# Mutating a minibinder against a 4'-phosphopantetheinyl transferase

Our target was the 4'-phosphopantetheinyl transferase from Oscillatoriales.

Target sequence: MNLIWNFPSTEYNLVPDEVQVWLAEFGELSEKLHEFKQILSPDERERANRYRQQRDHVRFIVARGVLRIILASYLGLSPPELEFNYSERGKPKLKKNVTEIEFNVSHSEDKALFAIALNRQVGIDIELIRPMEVLQLAKRFFRESEYLFLSALEGREKVRAFFQLWTAKEAYLKATGEGLAGLETVEISLSELESMQKLVVQGKGCSWMLQSLDLGNNYCAAIAVEGEEYKIKCWQFLS

Starting binder sequence: MEKYLDILEDVFDEDVAEFIVEFLKEVLPEYADEAYDFADEIVYDTIDELKEAGLDADEDQVFMVVKLIVYFYNN

Every structure and binding effect here was predicted by computer, not measured.

## 1. A35W/Y36L

We began in binder helix 3, where Ala35 grazed the target's Arg89, and Tyr36 lay against its Gly90 and Lys91. Predicted binding was essentially unchanged, so the starting design remained our reference, the best so far.

Both new side chains rested on target Arg89. Leu36 also kept the Lys91 contact and the backbone hydrogen bond to Arg89, which may explain why tyrosine was replaceable.

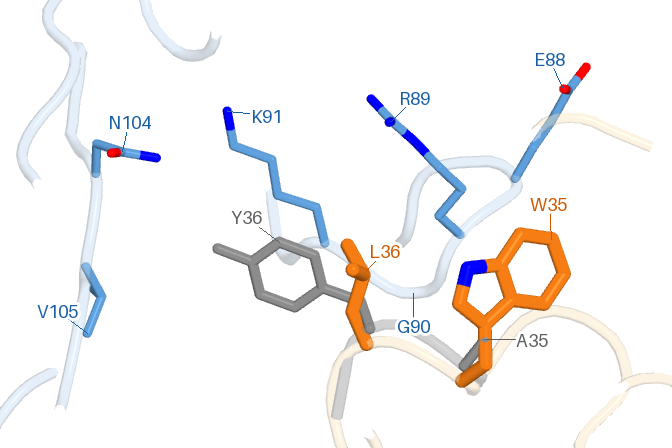
A35W/Y36L near target Arg89, Gly90 and Lys91, with old side chains gray, new ones orange and target residues blue. These views use one predicted model apiece and draw its polar contacts as dashes; a bond that most other predictions lack is treated as absent in the text.

## 2. E34F/F38M

The binder's Glu34 formed salt bridges with target Arg47 and Arg50, while its Phe38 leaned on both arginines and Tyr51. Mutating the two was predicted to be damaging.

Phe34 found target Glu44, Arg47, Phe60 and Tyr86, and Met38 met Tyr51, Asp56 and Phe60. But Glu34's salt bridges were gone, as was binder Asp37's bridge to Arg47. The new packing probably could not replace that charge pairing.

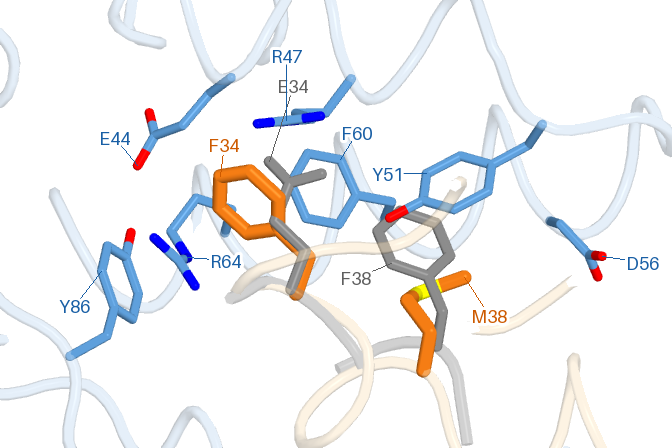
E34F/F38M near target Arg47, Tyr51 and Phe60, with the old binder overlaid on the new pose.

## 3. F63Y/Y71R

In binder helix 4, Phe63 rested on target Arg130, and Tyr71 hydrogen-bonded through its backbone to target Arg89. Predicted binding improved, and this design became the reference.

Tyr63 kept the same partner, whereas Arg71 formed salt bridges with the target's Asp125, Glu127 and Glu170. Binder Lys67 also paired with Glu127, and binder Tyr36 bonded to target Lys174. A positive charge in that acidic cluster seemed the likeliest benefit, although neither mutation was tested alone.

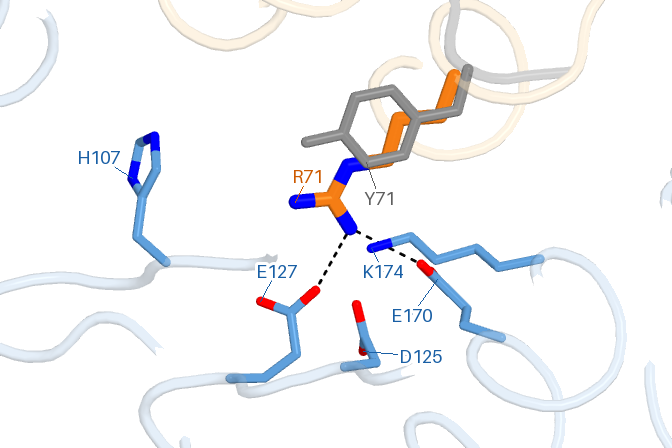
Y71R beside target Asp125, Glu127 and Glu170.

## 4. V11Y/F72L

Val11, in binder helix 1, contacted target Gln136 and Arg140. Phe72, in helix 4, sat against target Glu170, Leu173, Lys174 and Leu180. The double mutant was inferior by the score.

Tyr11 engaged target Glu133, Gln136 and Leu137, while Leu72 touched Phe141 and Leu180. The binder shifted, taking its Tyr4 off Leu180. Extra bulk at 11, the lost ring at 72, or both may have unsettled it.

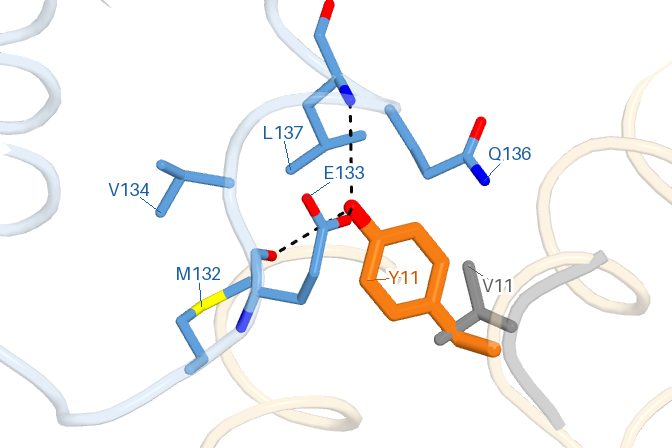
V11Y near target Glu133, Gln136 and Leu137, with the old binder overlaid on the new pose.

## 5. I7E/F72M

Next, Phe72 changed together with Ile7, a helix 1 residue lying across target Arg140 and Phe141. Predicted binding was sharply reduced.

Glu7 gained a salt bridge to Arg140 but left Phe141. Met72 reached target Leu173, Gly179 and Leu180 but missed Glu170 and Lys174. Apparently the added charge pair could not pay for the lost packing.

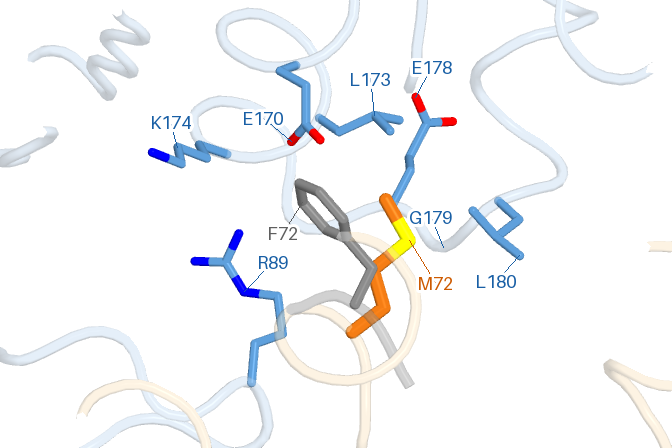
F72M among target Leu173, Gly179 and Leu180.

## 6. I7K/D37K

This round mutated Ile7 alongside Asp37, which reached from helix 3 to form salt bridges with target Arg47 and Arg64. By the score, the result was far inferior.

Lys7 kept its packing and even paired with target Glu184, yet it sat near Arg140, just as Lys37 sat near Arg47. Binder Glu34 lost its Arg47 bridge too. Repulsion from the target's arginines, added to the broken salt bridges, was a plausible cause.

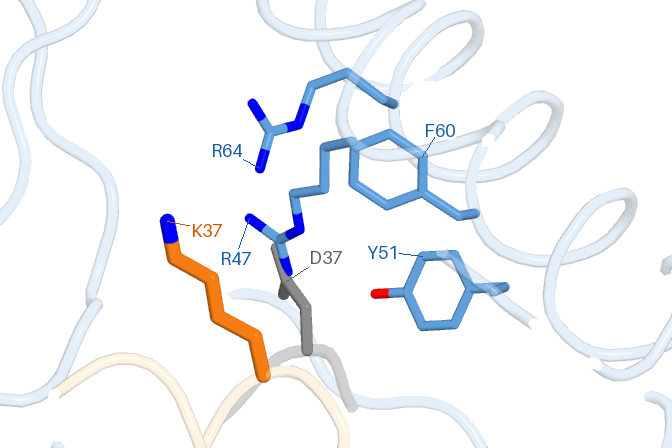
D37K facing target Arg47, Tyr51, Phe60 and Arg64.

## 7. D33H/V65S

Asp33, in a binder loop, only skimmed the target from Tyr86 to Gly90, while Val65 in helix 4 nestled against target Leu137 and Phe141. These mutations reduced predicted binding.

His33 merely brushed target Glu88, and Ser65 hardly reached Leu137. The binder moved, and helix 1 lost contacts with target Arg140 and Leu180. A small polar serine probably suited that greasy surface poorly, though His33 may have contributed.

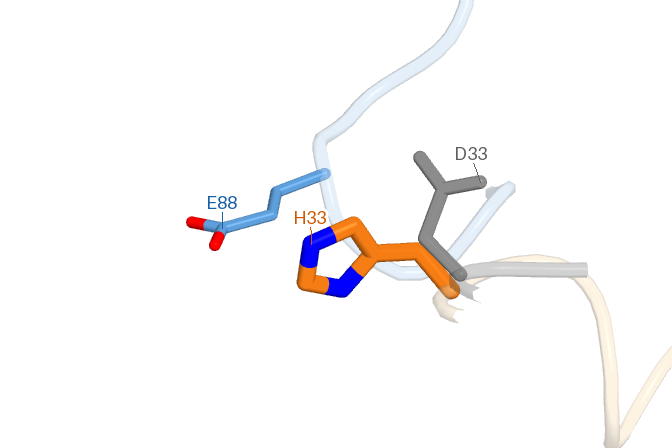
D33H near target Glu88, with the old binder overlaid on the new pose.

## 8. F12Y/F72L

The binder's loop residue Phe12 had no lasting target contact, unlike Phe72 with its patch around target Leu173. This pair was predicted to be severely damaging.

Tyr12 found no partner either, Leu72 retained only target Leu180, and the binder shifted. Leucine had now accompanied a shift twice, suggesting that the ring at 72 helped seat the binder. The contacts did not reveal what Tyr12 contributed.

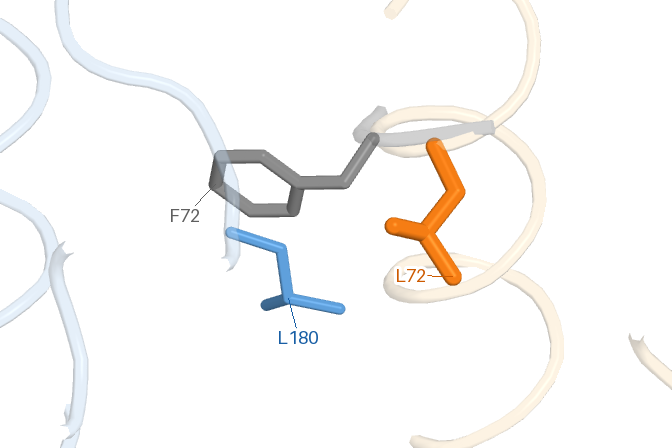
F72L beside target Leu180, with the old binder overlaid on the new pose.

## 9. D45S/K67D

Here both binder residues made salt bridges: Asp45 in helix 3 to target Arg52, and Lys67 in helix 4 to target Glu127. The mutations were predicted to be tolerated, and the reference stood.

Ser45 scarcely touched Arg52, and Asp67 sat close to the target's acidic Glu127 and Glu170. The contacts did not explain why this cost so little; perhaps neither bridge had mattered much.

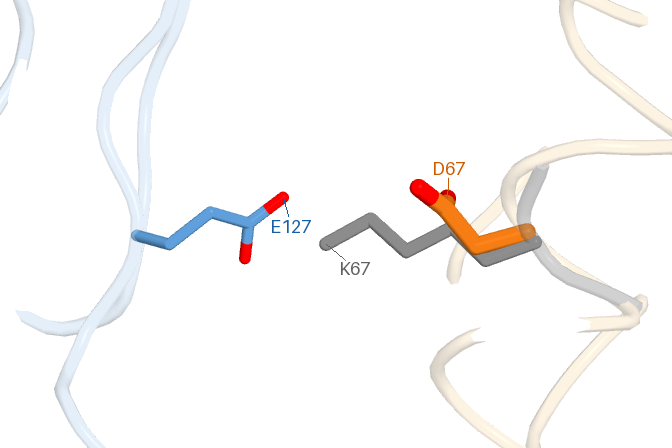
K67D next to target Glu127.

## 10. Y36K/F72K

Lysines replaced binder Phe72 and Tyr36, both of which contacted target Lys174, with Tyr36 also resting on Lys91. The design was inferior to the reference by the score.

Lys36 made only glancing contact with target Arg89 and Gly90. Lys72 paired with target Glu170 and kept Leu180, but let go of Leu173 and Lys174. Once more, lost packing seemed to outweigh a new salt bridge.

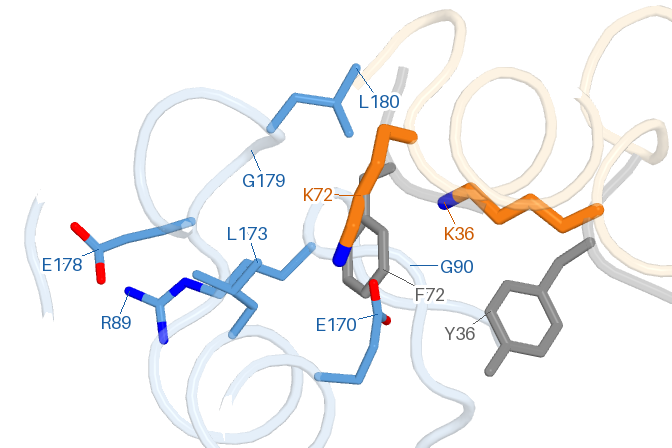
Y36K/F72K near target Arg89, Gly90, Glu170 and Leu180.

## 11. V11Y/Y36S

We returned to binder Val11, on target Arg140, and binder Tyr36, on target Lys91. Predicted binding was reduced.

Tyr11 lay against target Gln136 and Leu137, while Ser36 held no stable contact. The binder repositioned, and its Tyr4, Ile7 and Asp10 all lost packing. As in round 4, tyrosine may have been too large for position 11, although the loss at 36 offered another explanation.

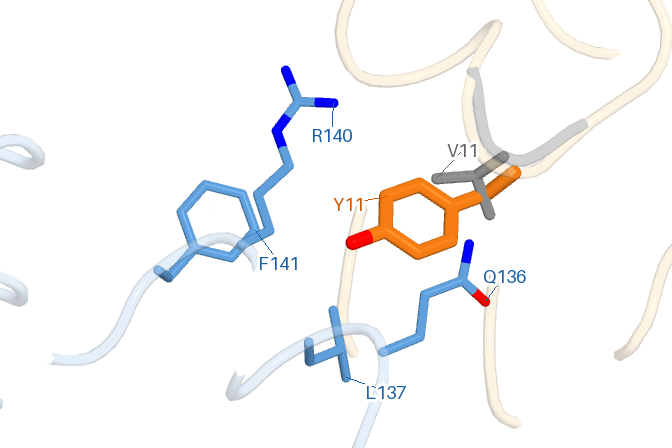
V11Y near target Gln136, Leu137 and Arg140, with the old binder overlaid on the new pose.

## 12. Y4Q/F38L

Tyr4, in binder helix 1, touched target Leu180, and binder Phe38 spanned target Arg47, Arg50 and Tyr51. Replacing them was predicted to be damaging.

Gln4 made no persistent contact, and Leu38 kept Arg50 and Tyr51 but missed Arg47. Binder Glu34 and Asp37 also lost contacts with that arginine. Either aromatic ring may have supplied surface that its replacement could not match.

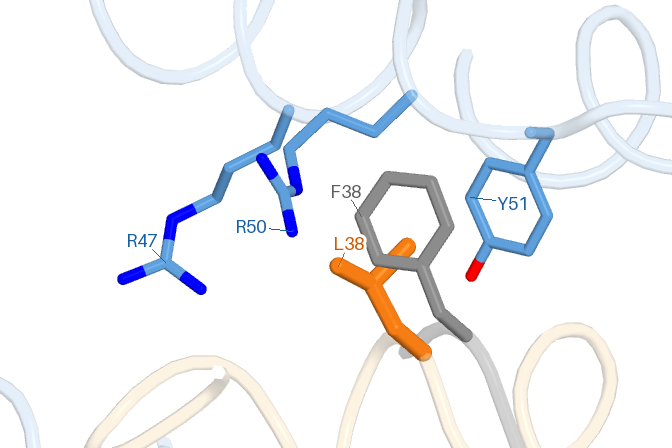
F38L against target Arg47, Arg50 and Tyr51.

## 13. F38V/K67S

Binder Phe38, on that same patch, now changed with Lys67, the partner of target Glu127. Predicted binding was greatly reduced.

Val38 reached only target Tyr51, and Ser67 had no regular partner. Salt bridges from binder Glu34 to target Arg47 and from binder Arg71 to target Asp125 disappeared. Since losing Lys67 had been tolerated in round 9, suspicion fell mainly on the short valine.

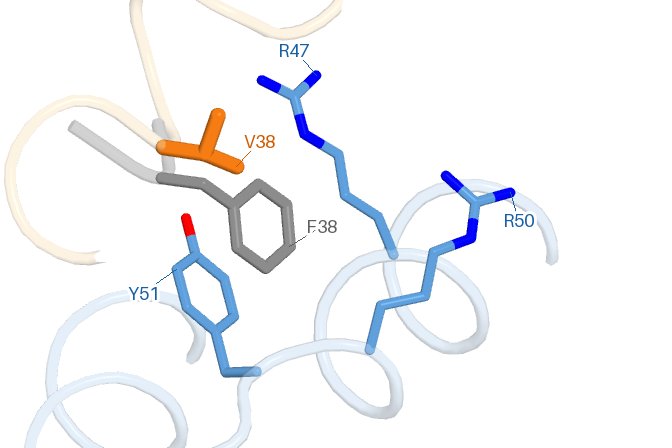
F38V beside target Arg47, Arg50 and Tyr51.

## 14. L68V/F72W

Leu68, in binder helix 4, sat among target Phe141, Trp166, Glu170 and Leu180, sharing the last two with binder Phe72. The score placed this mutant below the reference.

Val68 kept all but Glu170. Trp72 spread over target Arg89, Leu173, Lys174, Gly179 and Leu180, also leaving Glu170, and binder Arg71 lost its bridge to target Glu127. Shrinking one side chain while enlarging its neighbor may have spoiled the fit beside the acidic cluster.

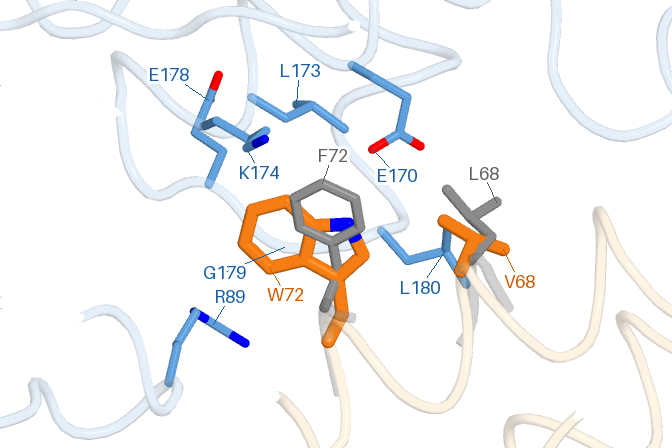
L68V/F72W near target Glu170, Leu173, Lys174 and Leu180.

## 15. A35I/F72H

In the reference, binder Ala35 had no consistent target contact, while Phe72 covered target Glu170, Leu173, Lys174 and Leu180. The mutations were predicted to be advantageous and joined F63Y/Y71R in a new reference.

Ile35 made a backbone hydrogen bond with target Arg89. His72 hydrogen-bonded to Glu170 while staying against Leu173 and Leu180. A compact polar ring plausibly suited this partly charged, partly greasy site, but the credit could not be divided between the mutations.

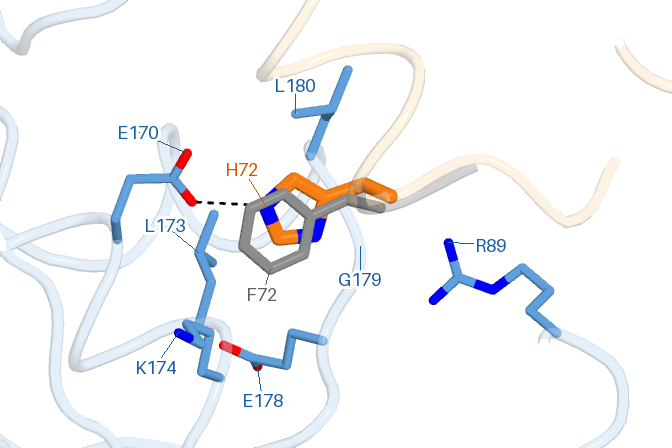
F72H among target Glu170, Leu173 and Leu180.

## 16. E41Y/K67R

Glu41, in binder helix 3, paired with target Arg52 but lay near the like-charged Asp56. Binder Lys67 paired with target Glu127. Predicted binding stayed about the same, as did the reference.

Tyr41 lay against target Tyr51, Arg52 and Asp56, hydrogen-bonding to the last, and Arg67 preserved the Glu127 bridge. New contacts and relief from repulsion may have balanced the lost Arg52 salt bridge.

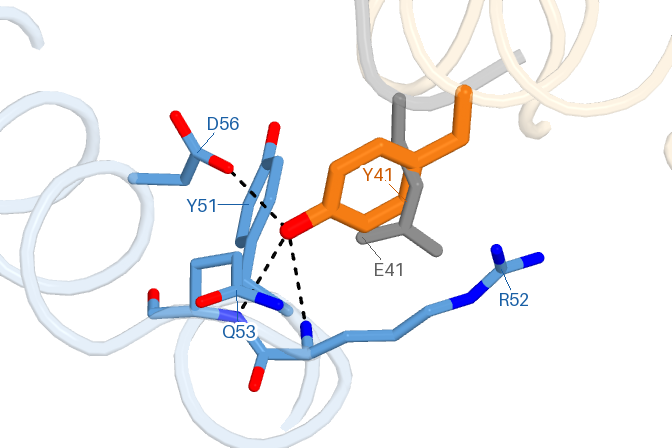
E41Y alongside target Tyr51, Arg52, Gln53 and Asp56.

## 17. M64D/L68V

Met64, in binder helix 4, was tucked against target Glu127, Met132, Phe163 and Trp166, with binder Leu68 on Phe141, Trp166 and Leu180. The mutant was far inferior by the score.

Asp64 retained only Met132, and Val68 traded Leu180 for target Leu137. A short, charged side chain in a largely hydrophobic pocket was probably costly, although Val68 had also been in round 14's inferior design.

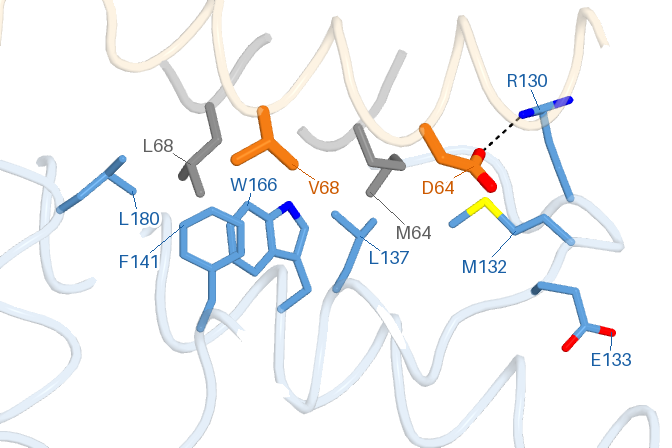
M64D/L68V near target Met132, Leu137, Phe141 and Trp166.

## What this target wanted from a binder

The best design came from round 15. It carried A35I/F63Y/Y71R/F72H, was superior to the start by the score, and had a confidently predicted interface.

Final binder sequence: MEKYLDILEDVFDEDVAEFIVEFLKEVLPEYADEIYDFADEIVYDTIDELKEAGLDADEDQVYMVVKLIVRHYNN

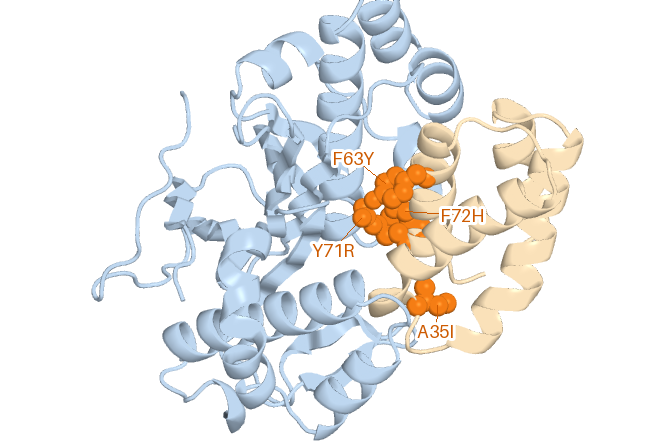
The final complex, with the target pale blue, the binder pale orange and the A35I/F63Y/Y71R/F72H side chains as orange spheres.

Because mutations came in pairs, lessons about single positions remained inferences. In binder helix 4, the predictions favored hydrophobic Met64, Val65 and Leu68 against the target surface around Leu137, Phe141 and Trp166. Beside them, they favored arginine at 71 for the target's acidic cluster, and histidine at 72 to combine packing with a hydrogen bond to target Glu170.

Facing the target's Arg47, Arg50 and Arg64, they favored acids at binder positions 34 and 37, with an aromatic ring at 38. Position 36 accepted tyrosine or leucine against target Lys91. Helix 1 fared best with aromatic Tyr4, hydrophobic Ile7 and small Val11, while positions 35, 41, 45 and 67 left room for variation.

The predictions disfavored lysines beside the target's arginines, small polar residues on its hydrophobic surface, extra bulk at binder position 11, and salt bridges gained at the expense of packing.